Interviewer: A phenylalanine on one helix of our target, a tyrosine-protein kinase, offers its ring to a 79-residue helical minibinder.

The target sequence is MAQVQAPWPPGTECVARYNFKGTSEQDLPFNKGDVLTIIVVTKDPNWYKAKNASGREGTIPANYVQKREGVRSGCKLSLMPWFHGKITRDQAERLLNPPETGLFLVRESTNFPGDYTLCVSCDSKVEHYRIIYKNGKLTIDEEGFFENLMQLVEHYTKDDDGLCTRLIKPKVEEGAVAAQDEFLRSGWSLNRKDLVLQSVIGKGEFGDVMMGDYRGTKVAVKCIKTTPRLKRL

The starting binder is SEEESEEEREKRKLEILIEYYIIMIISLLAQGGSEEDKKEVIEIFRQAMERFKNGEGTIQELLEILKSLVKLLINMLSQ

The two are predicted to dock like this:
């Protein structure tokens, strides 16, 4: 049985790569694709104590699961607007239609549980880049390594670094489209290249309650770097 | 292009990052949370964008404010 990398901290989510029936009463059975949450590493580094979605606890073999990104520091991956969860390759390609260079999303792999795929529209087609874990970090090319998907996305937004294009605009989940439309209607768009932002956002209506509080309000500028409230929150 | 100076390339990178963080903020604001807390985030965001539209401050200062707002929103929504 292969050794696992450094132990994952409590609260880490992982996904089952294989079925596990368990052999003792302390074992937690699971099916391929199940999401499990790490409670503690056991004295044997090949086994974690974990819980499943229903709250059942038990021991699981470390080499049957793969780390799932986004739990550390209270960050949930589902909050990231470019994250679309378990969608197929074909669904990702439909979501990235009409094609727009630099329009992107991240999805979970159904064929390789625990892996992610960065999907980028480039030259009227969608390129798919597998994101894997190696030595506890995320990588596409096994040369650049990232602690989490947010770092990975920010890196490739700054520089294509071997991808077909830089990441320019996230393809956002349907529920966020209305908020983006309301922001654009308020005239607050960053007008570097209008067409690119408008294409990413699409259509919808959202957030009259939030955006309506914008108008007429006296504005105070805060120094974000030195404000204790922002640092602690 | 070879016509694009290093200064223009760096500015373009920053503009792309700013658009990315604006989209992040709008999307996070749409996901719920306290209306009172959201009002403060919206005000800081509005002020930052108005200053930028008026040519006040630097694009790097704007980027830092937007990054801080994303961190704040993630914390608010993760509790």
């Amino acid at each position: 049985m292969a050794q696992v990398q450094a132990p994952w901290p409590p609260g880490t989510e992982c996904v089952a790569r294989y079925n596990f029936k368990g052999t003792s009463e302390q074992d937690l059975p699971f099916n391929k694709g199940d999401v499990l949450t790490i409670i503690v590493v056991t004295k044997d580094p090949n086994w974690y104590k974990a819980k499943n979605a229903s709250g059942r606890e038990g021991t699981i073999p470390a080499n049957y699961v793969q780390k799932r990104e986004g739990v550390r520091s209270g960050c949930k991956l589902s909050l990231m607007p470019w994250f679309h969860g378990k969608i197929t390759r074909d669904q990702a390609e439909r979501l990235l239609n009409p094609p727009e260079t630099g329009l992107f999303l991240v999805r979970e792999s159904t064929n390789f549980p625990g892996d992610y795929t960065l999907c980028v529209s480039c030259d009227s087609k969608v390129e798919h880049y597998r994101i894997i874990y190696k030595n506890g970090k995320l990588t596409i090319d096994e040369e650049g390594f990232f602690e989490n998907l947010m770092q990975l996305v920010e890196h490739y937004t700054k520089d294509d670094d071997g991808l077909c294009t830089r990441l320019i605009k996230p393809k956002v989940e349907e529920g966020a489209v209305a908020a983006q439309d309301e922001f654009l209607r308020s005239g607050w768009s960053l007008n570097r290249k209008d067409l690119v932002l408008q294409s990413v956002i699409g259509k919808g209506e959202f957030g009259d309650v939030m955006m309506g509080d914008y108008r007429g309000t006296k504005v105070a500028v805060k120094c974000i770097k030195t404000t204790p409230r922002l640092k602690r929150l | 292009s070879e016509e694009e100076s290093e200064e223009e390339r760096e500015k373009r990178k920053l503009e792309i990052l700013i658009e990315y963080y604006i989209i992040m903020i709008i999307s996070l604001l749409a996901q719920g949370g306290s209306e009172e807390d959201k009002k403060e985030v919206i005000e800081i965001f509005r002020q930052a964008m108005e200053r930028f539209k008026n040519g006040e401050g630097t694009i790097q200062e704007l980027l830092e404010i937007l990054k801080s707002l994303v961190k704040l929103l993630i914390n608010m929504l993760s509790q």

What meets that ring?

Designer: The ring, target Phe183, touches the binder's Ile26 and Phe45. All structures and binding effects here are computed, not observed.

Interviewer: Take K13R+M49L. Binder Lys13 rests against target Lys158, and Met49 against Trp188. Keep or toss?

Designer: Toss; predicted binding worsens. The mutant has no reliable placement, so contacts cannot explain why. The start remains our parent sequence, the best so far.

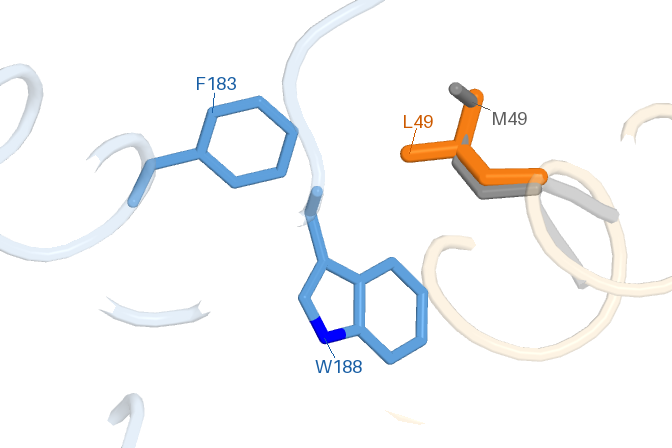
M49L overlaid on the earlier pose near Phe183 and Trp188, with the old side chain gray, the new orange and target residues blue. Only one of the repeated predictions is pictured each time, with dashes for its possible hydrogen bonds; some don't hold up in repeat predictions, and the text doesn't count them.

Interviewer: In E15Q+L17M+E35Y, binder Glu15 grazes target Arg192, Leu17 meets Thr157 and Lys158, and Glu35 has no steady partner. Is this mutant stronger?

Designer: No, it is predicted to be weaker. Its position is uncertain, and no single swap can be blamed.

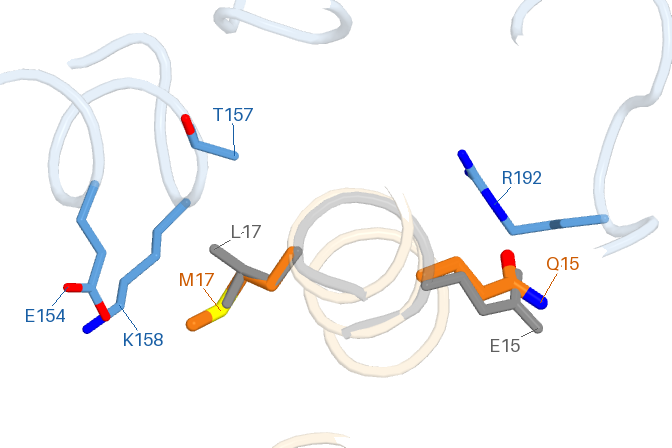
L17M and E15Q overlaid near target Glu154, Thr157, Lys158 and Arg192.

Interviewer: L28H+L29V changes binder Leu28, which touches target Leu79, and Leu29, which lacks a stable contact. Is the target held more firmly?

Designer: Far less firmly, in the prediction, with no dependable pose. Polar histidine may be a poor partner for leucine, though valine could also unsettle the helix.

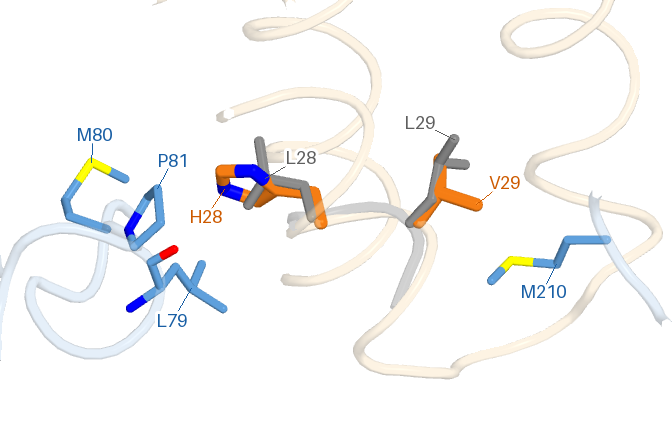
L28H and L29V overlaid near target Leu79, Met80 and Pro81.

Interviewer: K67F replaces the binder lysine that forms a salt bridge with target Glu154. The predicted consequence?

Designer: Decline, and a steep one. No convincing complex emerges. Phenylalanine cannot pair with a carboxylate, so the lost charge is a plausible cause.

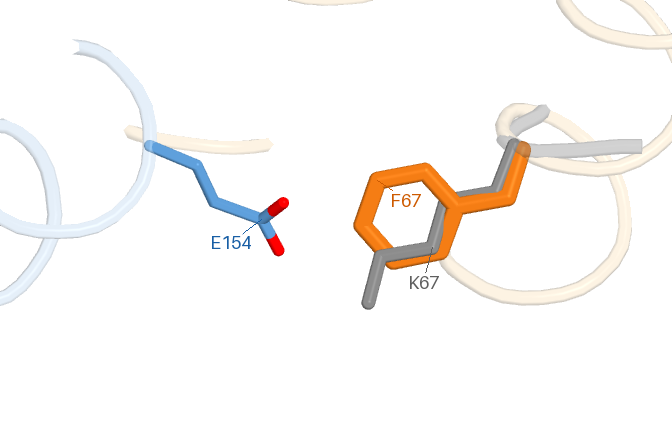
K67F overlaid beside target Glu154.

Interviewer: Binder Ile26 lies against target Gln180 and Phe183. How would I26A fare?

Designer: Likely better, so it becomes the parent sequence. Ala26 keeps both partners and adds Leu184. The binder shifts, bringing its Leu29 onto Phe183, Glu15 onto Leu195 and Met49 onto Leu190, while its Gln47 leaves Val221. A smaller side chain probably lets the helices sit closer.

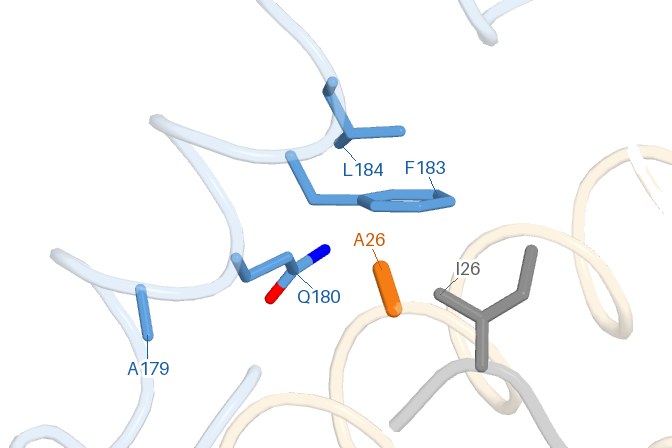
I26A among target Ala179, Gln180, Phe183 and Leu184.

Interviewer: In E15M+Y21R+R51M, binder Glu15 contacts target Leu195, Tyr21 now brushes Glu154, and Arg51 leans on Phe206. Keep or toss?

Designer: Toss; predicted binding worsens sharply. Arginine near Glu154 sounds attractive, but without a trustworthy pose I cannot say what any of the three does.

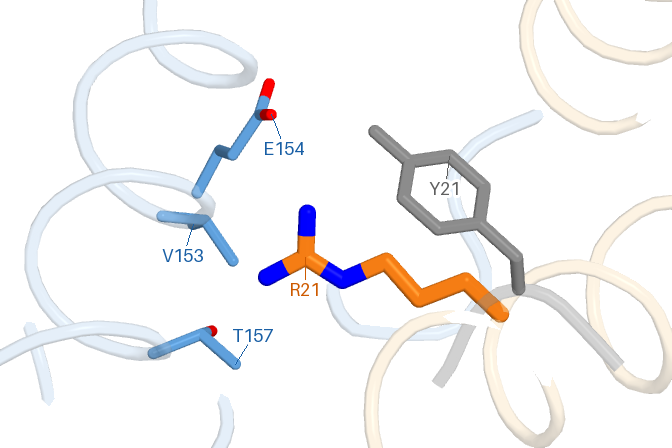
Y21R overlaid near target Val153, Glu154 and Thr157.

Interviewer: L17Y+M24E+L28V alters binder Leu17 on target Thr157 and Lys158, Met24 on Met80 and Pro81, and Leu28 on Leu79. A stronger binder?

Designer: No, much weaker by prediction, and its placement is unresolved. Putting glutamate against nonpolar Met80 and Pro81 could be costly, although that swap is not isolated.

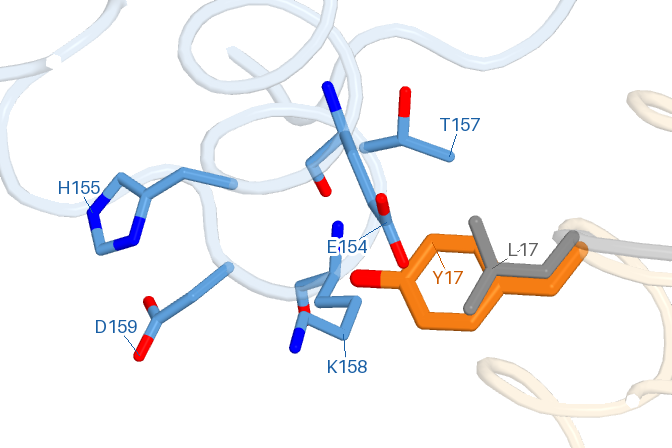
L17Y overlaid near target Glu154, Thr157 and Lys158.

Interviewer: Binder Ile74 touches target Met80 and Met150. Does I74M hold on more firmly?

Designer: No, about as firmly in the model, so Ile74 stays. Methionine keeps Met80 and trades Met150 for Val71 and Cys75, apparently an even exchange of hydrophobic contacts.

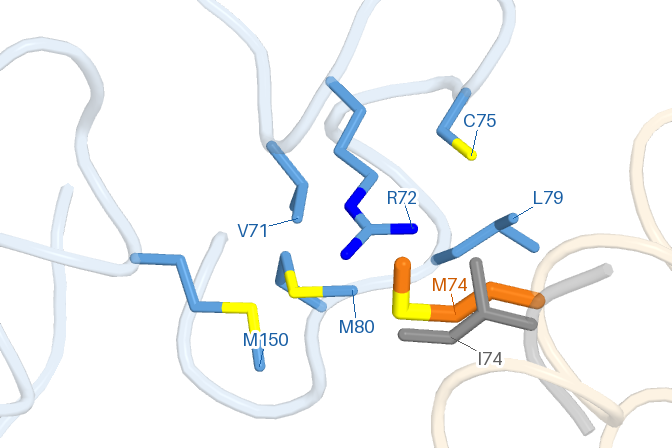
I74M among target Val71, Cys75, Met80 and Met150.

Interviewer: With E19L+L29M+F45L, binder Glu19 has no lasting partner, Leu29 touches target Phe183, and Phe45 touches Phe183 and Trp188. A verdict on the prediction?

Designer: Decline, a large one, with no settled pose. Two swaps disturb partners of Phe183, and losing an aromatic ring there may matter.

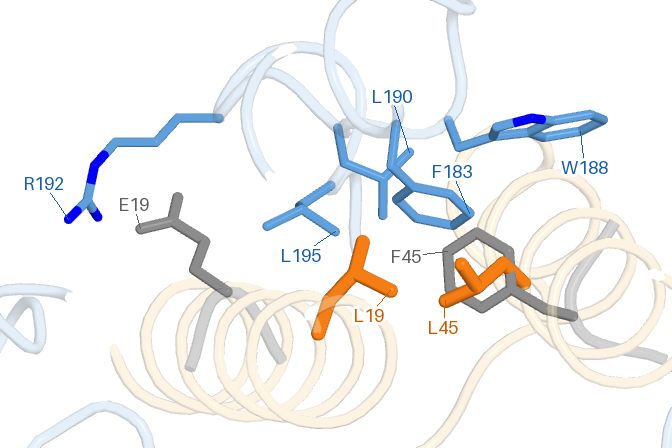
F45L and E19L overlaid near target Phe183, Trp188 and Arg192.

Interviewer: Binder Ile23 sits on target Pro170, while Gln47 and Met76 make no steady contact. How would I23Y+Q47E+M76L fare?

Designer: Likely better, and all three enter the parent sequence. Tyr23 reaches target Gln180 and Leu184, Leu76 skims Tyr214 and Arg215, and Glu47 remains unengaged. Binder Tyr20 trades packing on Trp82 for Thr157, and Lys13 gains Asp159. Tyrosine's broad ring may cover more surface, but the credit belongs to the trio.

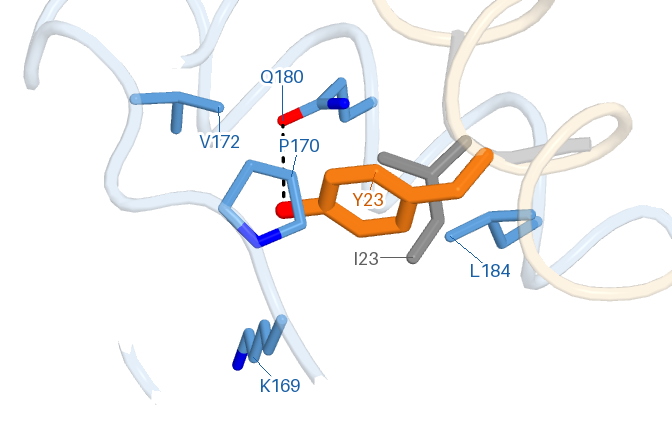
I23Y among target Lys169, Pro170, Gln180 and Leu184.

Interviewer: In K53R+L69A+N75Q, binder Lys53 rests on target Leu190, Leu69 has no regular partner, and Asn75 hydrogen-bonds to Thr217. Keep or toss?

Designer: Toss; predicted binding is far worse. Arg53 gains hydrogen bonds to the target backbone at Gly187 and Ser189, but Gln75 loses the bond to Thr217. Ala69, still off the interface, might weaken the binder's own packing. New contacts alone do not guarantee a better design.

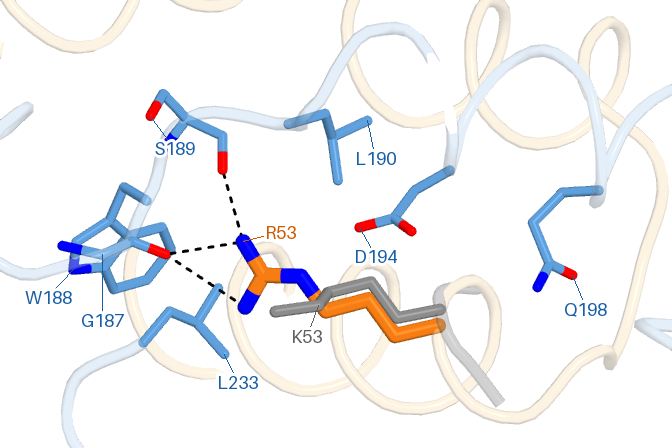
K53R near target Gly187, Ser189, Leu190 and Gln198.

Interviewer: Consider I25W+F52Y+G57Y. Binder Ile25 grazes target Phe183, Phe52 meets Leu190, Leu195 and Gln198, and Gly57 skirts the loop from Gly202 to Phe206. Stronger?

Designer: No, predicted to be far weaker, with no credible pose. Every swap adds bulk, so crowding is possible, and the binder's loop may need glycine's flexibility.

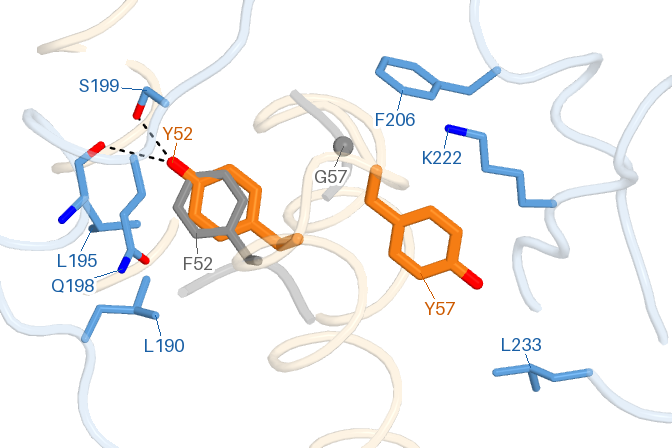
F52Y and G57Y near target Leu190, Leu195, Gln198 and Phe206.

Interviewer: E56R+I59S changes binder Glu56, lightly touching target Gln198 and Phe206, and Ile59, against Ser199. Is the grip firmer?

Designer: No, the computed grip is much looser. Arg56 reaches target Glu205 without a salt bridge, Ser59 has no steady contact, and binder Tyr23 loses Leu184. Removing isoleucine's hydrophobic bulk may cost more than arginine supplies.

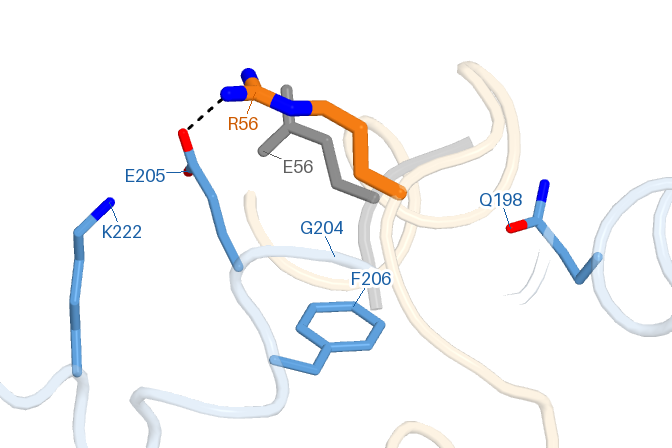
E56R near target Gln198, Glu205 and Phe206.

Interviewer: For I44N+Q79R, binder Ile44 now lacks a steady partner and Gln79 just reaches target Arg215. The predicted effect?

Designer: Decline, probably. Neither new residue holds a contact, so the interface explains little. Asparagine is less comfortable in a helix, which might contribute.

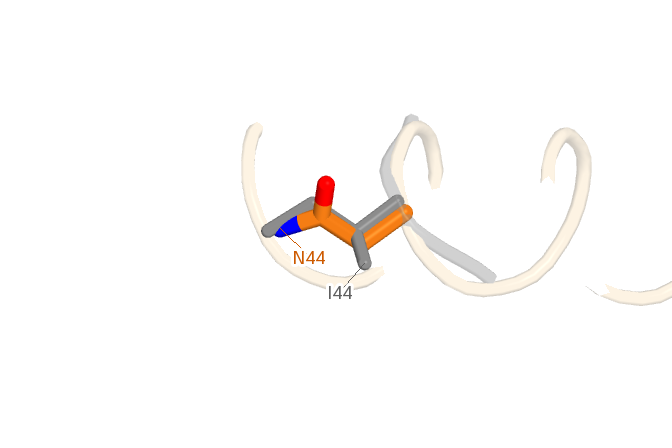
I44N, with the old binder laid onto the new pose and no target residue close enough to draw.

Interviewer: Binder Ala26 nestles against target Phe183 and Leu184. How would A26M fare?

Designer: Likely far worse. Met26 keeps only Phe183, and the pose shifts: binder Phe45 loses Phe183 and Trp188, and Glu15 loses Leu195. Alanine beats both isoleucine and methionine in these predictions, which suggests there is little room here.

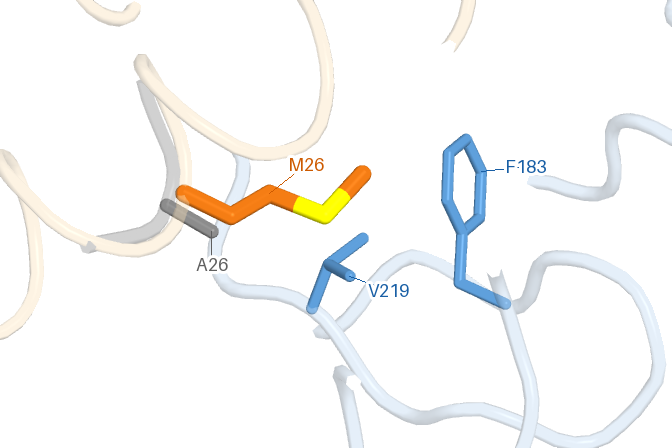
A26M near target Phe183 and Val219, with the old binder laid onto the new pose.

Interviewer: In L28F+L62Y, binder Leu28 touches target Leu79 and Leu62 touches Phe206. Keep or toss?

Designer: Toss; predicted binding worsens. Phe28 adds target Met80, but binder Met24 loses it, and Tyr62 leaves Phe206. The rings may displace packing instead of extending it.

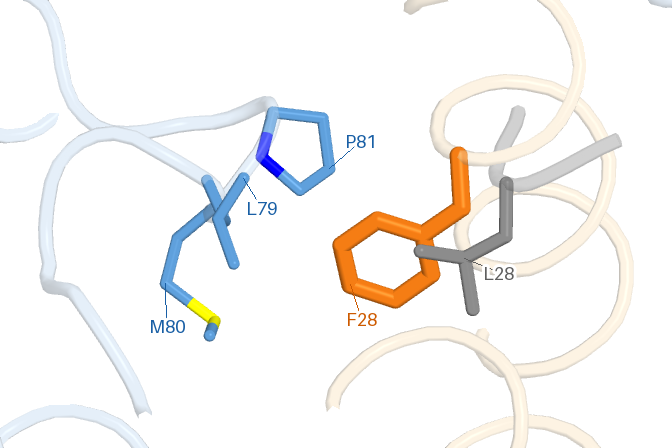
L28F beside target Leu79, Met80 and Pro81.

Interviewer: In I16R+Q31K, binder Ile16 contacts target Thr157 and Arg166, while Gln31 touches Leu79 and hydrogen-bonds to its backbone. Is this one stronger?

Designer: Yes, predicted stronger, and it becomes the parent sequence. Arg16 hydrogen-bonds to target Lys158's backbone and lies against Arg166 despite their like charges. Binder Glu19 now forms a salt bridge with Arg166, perhaps offsetting the repulsion, and Tyr20 regains Trp82. Lys31 still touches Leu79 without the hydrogen bond, and binder Lys13 loses Asp159. Neither swap can take sole credit.

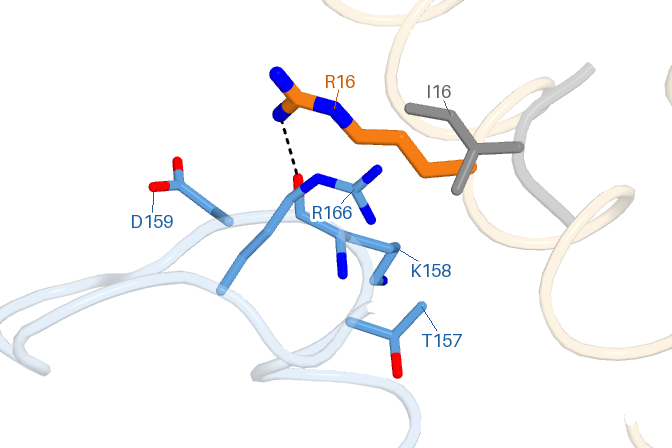
I16R near target Thr157, Lys158, Asp159 and Arg166.

Interviewer: Binder Arg46 currently has no stable contact. Does R46F hold the target more firmly?

Designer: No, about equally in the prediction, so Arg46 stays. Phe46 reaches target Trp188, and binder Glu19 switches from Arg166 to Arg192. But binder Asp37 loses packing on Arg215 and Leu76 on Tyr214, which may cancel the gain.

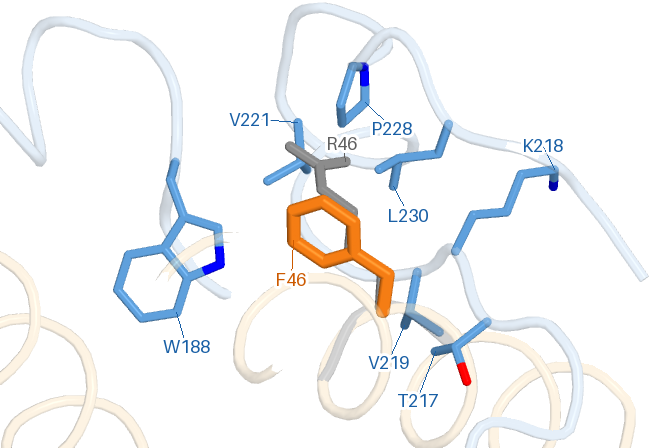
R46F near target Trp188, Val219 and Val221, with the old binder laid onto the new pose.

Interviewer: Which design is best overall?

Designer: The one carrying I16R+I23Y+I26A+Q31K+Q47E+M76L. It has a confidently modelled interface and is predicted to bind far better than the start.

Its sequence is SEEESEEEREKRKLERLIEYYIYMIASLLAKGGSEEDKKEVIEIFREAMERFKNGEGTIQELLEILKSLVKLLINLLSQ

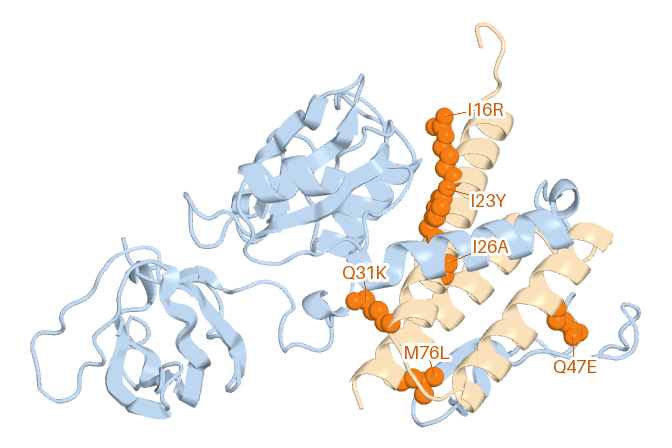
The final complex, with the target pale blue, the binder pale orange and side chains that differ from the start as orange spheres.

Interviewer: What does this target want from a binder?

Designer: The predictions favor a small residue at binder position 26, with Leu29 and Phe45 beside it on target Phe183. Along the first helix, they favor aromatics: Tyr20 on target Trp82, Tyr21 hydrogen-bonded to Glu154, and Tyr23 over Pro170 and Leu184. Nonpolar Met24 and Leu28 cover target Pro81, and position 74 accepts isoleucine or methionine against Met80.

The best model also uses polar partners: binder Arg16 for Lys158's backbone, Glu19 for Arg166, Asp37 for Arg215 and Asn75 for Thr217. Most of these preferences rest on modelled contacts or combined swaps. The clearest things to avoid are bulk at binder position 26 and phenylalanine in place of Lys67, although that lysine's salt bridge is absent from the final model.